How do you grip a stretch of beta sheet where greasy side chains sit right beside charged ones? A binder has to cover the former without stranding the latter away from water or a partner. That is the problem this outer membrane protein, possibly a single domain of it, poses for a nanobody.

The target: MSIRNVICVMVANNNFGFVEGAEYKMDLKTRCIIKGEEEWRAVVEDRGNIYIYSSDTMKTIAVFEFK

The starting nanobody: QVQLVESGGGSVQAGGSLRLSCAASGNTSSILLIGWFRQAPGKEREGVAALFISSGITYYADSVKGRFTVSLDNAKNTVYLQMNSLKPEDTALYYCAARRPYRRGGRSSSGEPDYWGQGTQVTVSA

Folding the sequences together gives this model.
Amino acid sequence: MSIRNVICVMVANNNFGFVEGAEYKMDLKTRCIIKGEEEWRAVVEDRGNIYIYSSDTMKTIAVFEFK
Amino acid sequence: QVQLVESGGGSVQAGGSLRLSCAASGNTSSILLIGWFRQAPGKEREGVAALFISSGITYYADSVKGRFTVSLDNAKNTVYLQMNSLKPEDTALYYCAARRPYRRGGRSSSGEPDYWGQGTQVTVSA
Repeated sequence: MSIRNVICVMVANNNFGFVEGAEYKMDLKTRCIIKGEEEWRAVVEDRGNIYIYSSDTMKTIAVFEFK
Repeated sequence: QVQLVESGGGSVQAGGSLRLSCAASGNTSSILLIGWFRQAPGKEREGVAALFISSGITYYADSVKGRFTVSLDNAKNTVYLQMNSLKPEDTALYYCAARRPYRRGGRSSSGEPDYWGQGTQVTVSA
């Protein structure tokens, strides 16, 4: 299985329902964070932080770390 | 401290091309991503494109997809915005901006960039 647990460490935009401190599943194969039925494309950076980023605003939505 | 300097702006006719440059200097090893923003007179500033430095992953606004390309020259610490098939509605002051990586225990922040360039004007005539 390519699913791993991640924890949300920062929410910059609360409009999308991510919650600081909450756990989420990440599919490492698709590089998506799973939120309910939704899959959110994420960027994994070298230091282990994971970013969800908005192409509508060119701003960070939320940040995650691997558990 | 990071300094960002844009260049490459100018005037072109519709359908033309321009390449903007964003040269980064100072403590550039702490840059997570560089984004391009633009602001036309009387309008709000809007995001155009972004590039994550380490991964090379890019994002584009719907209004520029297929026409604009963002790229990185690591050797020069320079991000480019190649603008093709320019339209009069692309006329704006273009800024590059940089964001630092998230740090645990840092101050509350929006998703806003940490550093901004001075801007370079792009004018597209019909």

Numbering runs sequentially along each chain, not by an antibody scheme. All structures and outcomes here are computed, not measured. Each variant is compared with the best design so far, the baseline, and its swaps carry forward only if it replaces that baseline.

What happens to binding in the Ile57Val, Gly105Asp variant? In CDR2, Ile57 rests on the target's Val43, while Gly105 in CDR3 has no steady partner.

Result: It likely goes up, making this the baseline. Val57 still meets Val43, Asp105 finds no partner, and the binder's Tyr102 loses a backbone hydrogen bond to the target's Asn49. These contacts don't explain the gain.

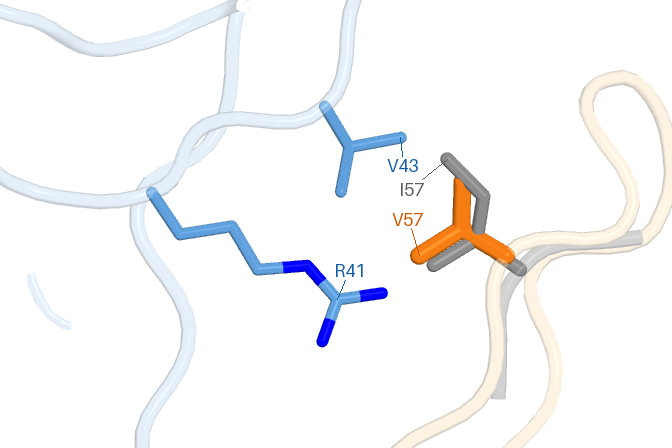
Ile57Val near Arg41 and Val43, with the old side chain gray, the new one orange and target residues blue. The close-ups each come from a single predicted structure, whose polar contacts are dashed; some don't hold up in repeat predictions, and the text doesn't count them.

Is the Phe52Met, Tyr102Arg variant a stronger or weaker binder than the baseline? Phe52 in CDR2 covers the target's Val43, Glu45, Tyr51 and Tyr53; Tyr102 in CDR3 nestles among its Val9, Met10, Tyr51 and Val63.

Result: Predicted to be far weaker. The nanobody cannot be placed reliably. Removing two rings from largely hydrophobic patches is the probable cause, though their effects can't be separated.

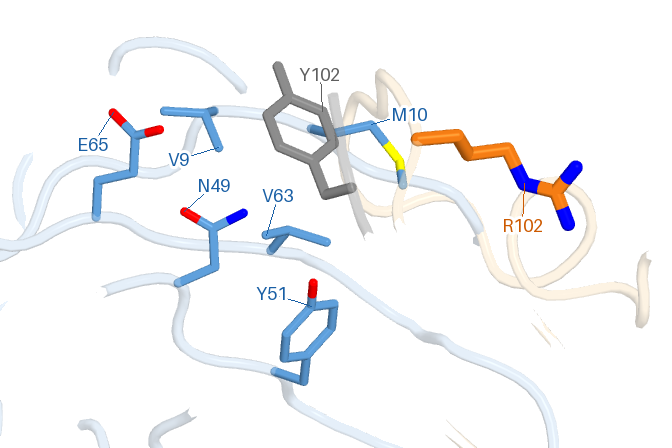
Tyr102Arg, overlaid on the earlier pose, with the target's Val9, Met10, Tyr51 and Val63.

With Arg99His, Pro101Asp and Gly111Thr, all in CDR3, is binding tightened or loosened? Arg99 hydrogen-bonds to the target's Thr60, Pro101 grazes its Arg47 and Tyr51, and Gly111 skims its Ala12, Lys59 and Thr60.

Result: Seemingly neither, as modelled. Asp101 hydrogen-bonds to the target's Asn49 and Tyr51, and Thr111 leans on Ala12, but His99 lets go of Thr60. Gains and losses may cancel.

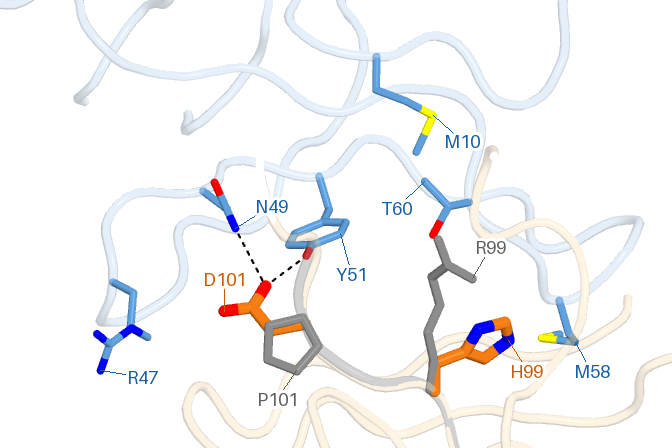
Pro101Asp and Arg99His near the target's Asn49, Tyr51 and Thr60.

What happens to binding with Arg99Leu and Tyr102Ser? These replace the binder's link to the target's Thr60 and the ring lying against its Val9, Met10, Tyr51 and Val63.

Result: It is predicted to drop sharply. Leu99 only brushes Thr60. Ser102 makes backbone hydrogen bonds to the target's Asn49 and Tyr51 but packs against Val63 alone, suggesting that backbone bonds cannot replace a ring's coverage.

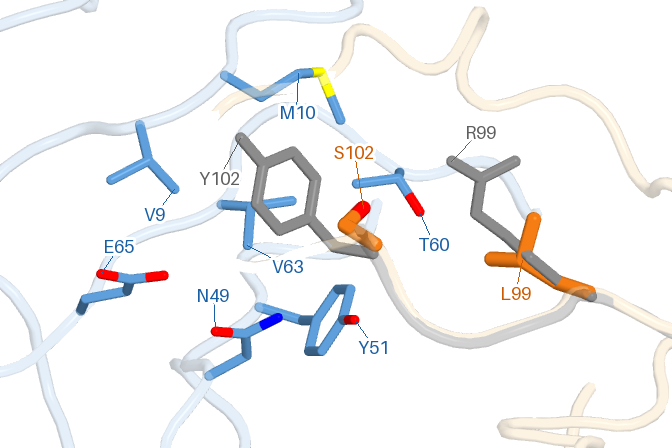
Tyr102Ser and Arg99Leu with the target's Val9, Met10, Tyr51, Thr60 and Val63.

Is the Leu33Ile, Tyr59Arg, Arg104Leu variant stronger or weaker? Leu33 in CDR1 touches the target's Tyr53, Tyr59 in CDR2 spans its Arg41, Val43, Tyr53, Ser55 and Met58, and Arg104 in CDR3 pairs with its Glu65.

Result: Much weaker, by prediction, with no trustworthy binding geometry. Arg59 might repel Arg41, and leucine cannot form a salt bridge, but no single swap can be blamed.

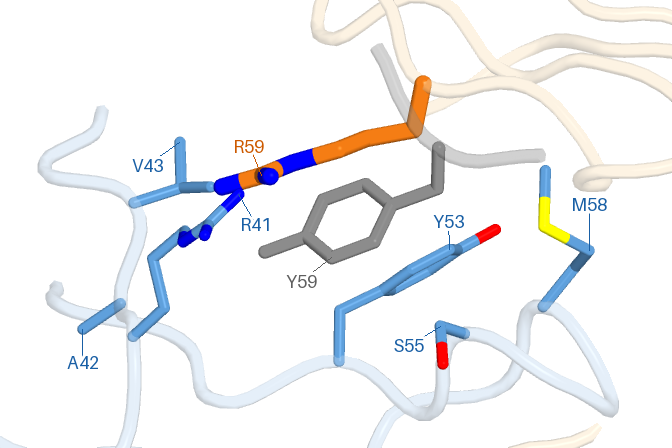
Tyr59Arg with the target's Arg41, Val43, Tyr53 and Met58.

With Arg99Glu, Pro101Arg and Tyr102Phe, is binding tightened or loosened? The outgoing residues respectively bond to the target's Thr60, graze its Arg47 and Tyr51, and cover the patch around its Val9.

Result: Tightened, by the look of the model, and this becomes the baseline. Glu99 keeps the Thr60 bond, and Phe102 keeps the ring's contacts, so the hydroxyl seems dispensable. Arg101 forms a salt bridge with the target's Asp46, which may help despite the like charge of nearby Arg47.

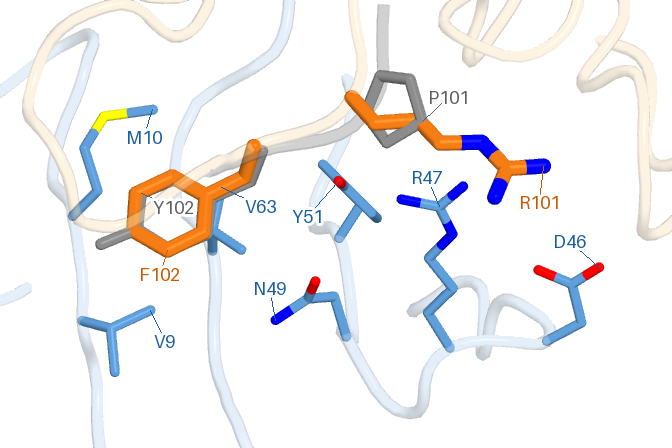
Tyr102Phe and Pro101Arg with the target's Val9, Asp46, Arg47 and Tyr51.

What happens to binding in the Leu33Val, Ser54Arg, Ser110Val variant? Leu33 touches the target's Tyr53, Ser54 in CDR2 hydrogen-bonds to its Asp46, and Ser110 in CDR3 just reaches its Ala12.

Result: It likely goes up, and all three swaps join the baseline. Val33 keeps Tyr53, Arg54 makes a salt bridge with Asp46, and Val110 settles against the target's Met10, Thr60 and Val63. The charge pair and the extra hydrophobic burial could both contribute.

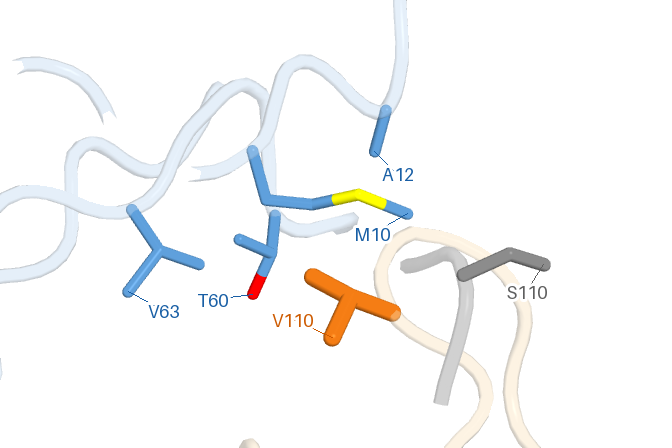
Ser110Val with the target's Met10, Ala12, Thr60 and Val63.

Is the Thr58Trp, Tyr59Asp, Val110Ile variant stronger or weaker? The backbone of Thr58 in CDR2 bonds to the target's Arg41, Tyr59 spreads over the patch around its Tyr53, and Val110 touches its Met10, Thr60 and Val63.

Result: Weaker, as computed. Trp58 adds packing against the target's Arg41, Val43 and Tyr53, but Asp59 retains only the target's Ser55, and Ile110 only Thr60. The new ring apparently cannot repay those losses.

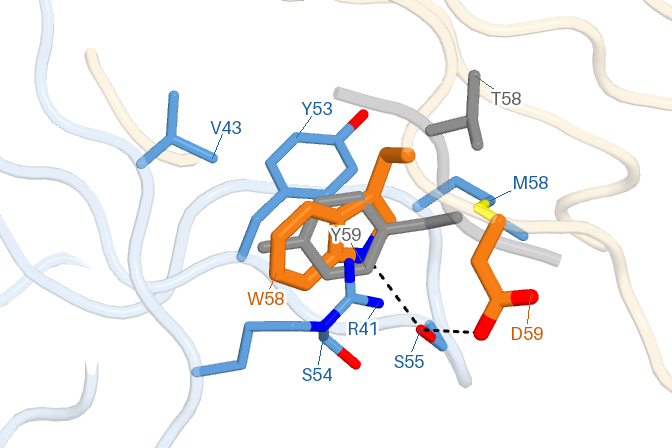
Tyr59Asp and Thr58Trp with the target's Arg41, Val43, Tyr53 and Ser55.

With Ser55Lys, Phe102Tyr and Val110Leu, is binding tightened or loosened? The binder's Ser55, in CDR2, hydrogen-bonds to the target's Glu45, while Phe102 and Val110 share its Met10 and Val63.

Result: Greatly loosened, by the look of the prediction. The nanobody shifts, putting Lys55 against the target's Glu37, Tyr102 against its Arg31 and Leu110 against its Tyr53. Tyr102 suited earlier baselines, so suspicion falls on the bulkier residues at 55 and 110.

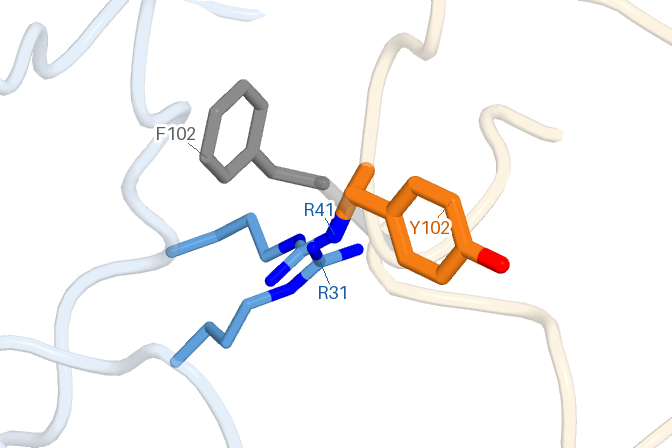
Phe102Tyr, with the old binder overlaid on the new pose, near the target's Arg31 and Arg41.

What happens to binding with Phe102Ser and Gly111Glu? Phe102 covers the target's Val9, Met10, Tyr51 and Val63, whereas Gly111 only skims the surface near its Lys59.

Result: It is expected to fall steeply. Ser102 holds only Tyr51. Glu111 gains a backbone hydrogen bond to Lys59, but the binder's Glu112 loses its salt bridge to that lysine. Serine again looks too small for this patch, though it has not been swapped in alone.

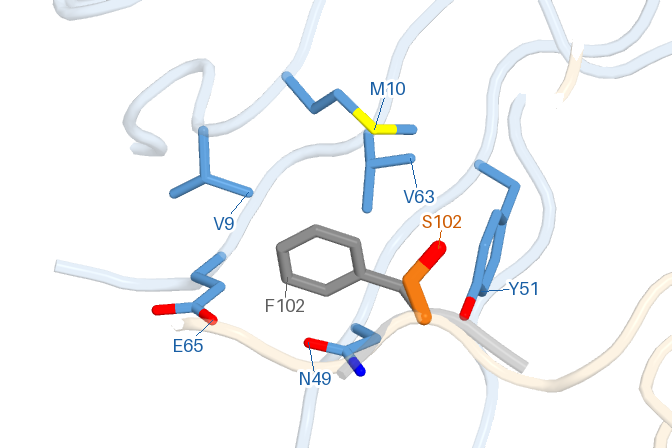
Phe102Ser with the target's Val9, Met10, Tyr51 and Val63.

Is the Ile53Arg, Asp114Ala variant stronger or weaker? Neither Ile53 in CDR2 nor Asp114 in CDR3 makes lasting contact with the target.

Result: Neither, with predicted binding about on par with the baseline. The replacements also stay clear of the target, which probably explains the tolerance, although the binder's Arg101 loses a salt bridge.

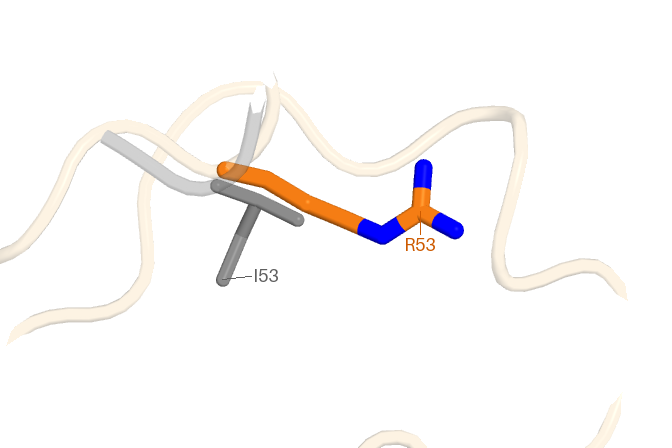
Ile53Arg, with no target residue close enough to show.

With Val57Asn, Thr58Glu and Arg104Asn, is binding tightened or loosened? Val57 touches the target's Val43, Thr58 bonds to its Arg41, and Arg104 pairs with its Glu65.

Result: Seemingly neither, in the model. Asn57 still touches Val43, Glu58 preserves the backbone bond, and Asn104 trades the salt bridge for a hydrogen bond to Glu65. Keeping each partner engaged may be enough.

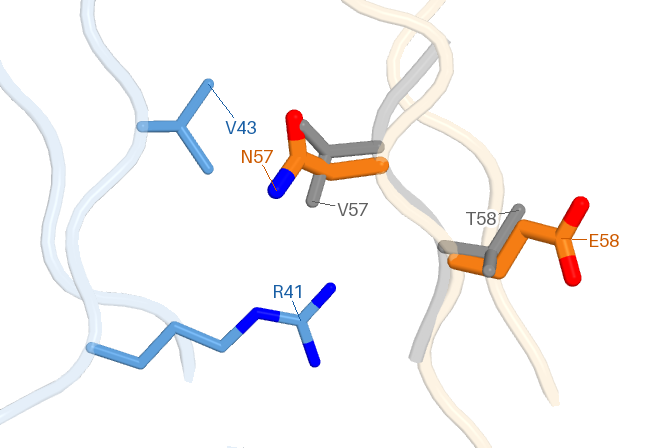
Val57Asn and Thr58Glu with the target's Arg41 and Val43.

What happens to binding in the Arg54His, Arg101Lys variant? Arg54 pairs with the target's Asp46, and in this baseline Arg101 pairs with its Glu45.

Result: It likely stays put. His54 lies against both acids and makes a backbone hydrogen bond to Glu45, while Lys101 takes over the Asp46 salt bridge. The acidic pair appears to accept several arrangements of partners.

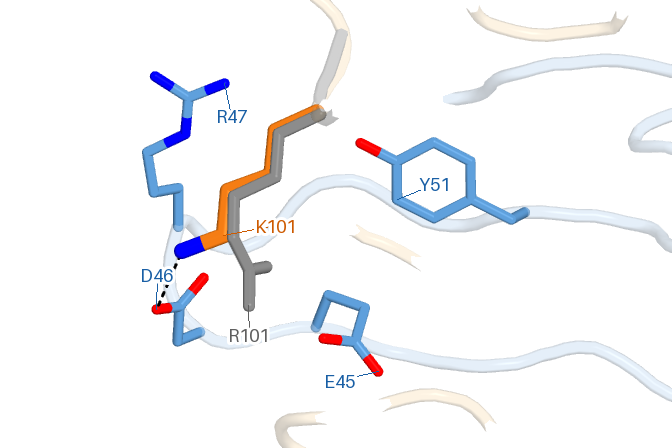
Arg101Lys with the target's Glu45, Asp46 and Arg47.

Is the Ser55Gly, Phe102Glu variant stronger or weaker? The binder's Ser55 bonds to the target's Glu45, and Phe102 occupies the patch around its Val9 and Tyr51.

Result: Predicted to be weaker. Gly55 hardly reaches Glu45, Glu102 merely grazes the target's Arg47, and the binder's Arg104 loses its bridge to the target's Glu65. Burying a carboxylate is costly, which may explain why Glu102 leaves the patch.

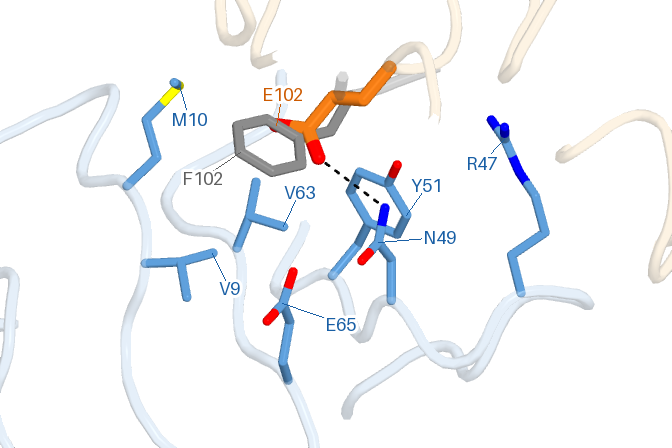
Phe102Glu with the target's Val9, Arg47, Tyr51 and Glu65.

With Phe52Trp and Thr58Ala, is binding tightened or loosened? Phe52 sits across the target's Val43, Glu45, Tyr51 and Tyr53, and Thr58 bonds to its Arg41.

Result: Loosened, by the look of the model. Trp52 keeps the same neighbors, but Ala58 loses the Arg41 bond and the binder's Ser55 releases Glu45. The larger ring may nudge CDR2 out of place, though Ala58 could also be responsible.

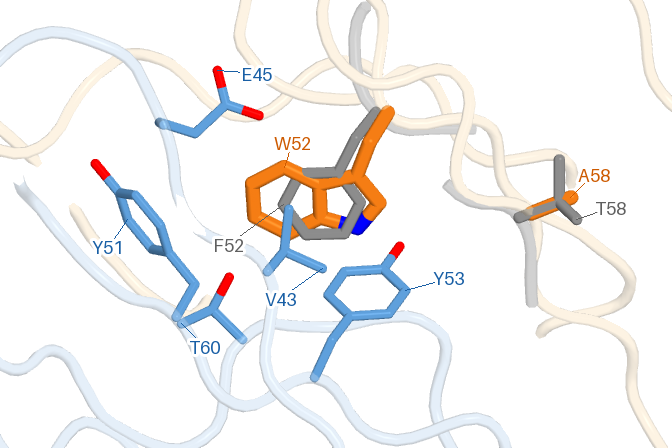
Phe52Trp and Thr58Ala with the target's Val43, Glu45, Tyr51 and Tyr53.

What happens to binding with Leu32Phe and Gly111Leu? Leu32 in CDR1 rests on the target's Glu45 and Tyr51, and Gly111 passes lightly over its Ala12, Lys59 and Thr60.

Result: It is predicted to go far down, and no dependable placement emerges. Both swaps add bulk, so crowding is plausible, but there are no contacts to confirm it.

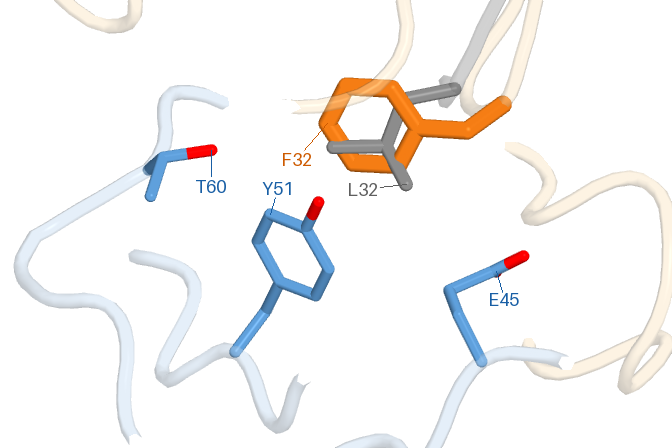
Leu32Phe with the target's Glu45, Tyr51 and Thr60.

The best design overall carries Leu33Val, Ser54Arg, Ile57Val, Arg99Glu, Pro101Arg, Tyr102Phe, Gly105Asp and Ser110Val. It has a confidently modelled interface and is predicted to bind far better than the starting nanobody.

Its sequence: QVQLVESGGGSVQAGGSLRLSCAASGNTSSILVIGWFRQAPGKEREGVAALFIRSGVTYYADSVKGRFTVSLDNAKNTVYLQMNSLKPEDTALYYCAAERRFRRDGRSSVGEPDYWGQGTQVTVSA

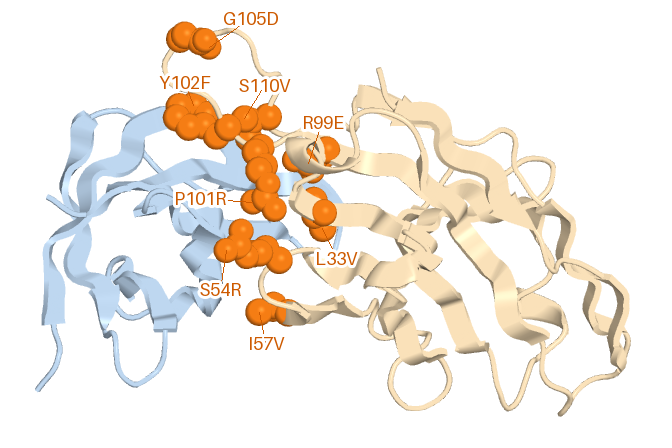
The final complex, with the target pale blue, the binder pale orange and side chains that differ from the start as orange spheres.

So what does this target want? Since swaps always come in groups here, the lessons are inferences. The predictions favor three aromatic anchors on the binder: Phe52 and Tyr59 over the target's Val43 and Tyr53, and Phe or Tyr at 102 against its Val9, Met10, Tyr51 and Val63. A compact Val110 extends that hydrophobic cover.

Around the anchors, they favor polar partners: Arg54, Ser55 and a positive residue at 101 for the target's Glu45 and Asp46, Glu99 for its Thr60, Glu112 for its Lys59, and a hydrogen-bond donor at 104 for its Glu65. Binder positions 53, 57 and 114 look forgiving. The changes to avoid, by these predictions, are small or charged replacements for the rings and extra bulk at binder positions 32, 52, 55 and 110, or a large side chain at 111.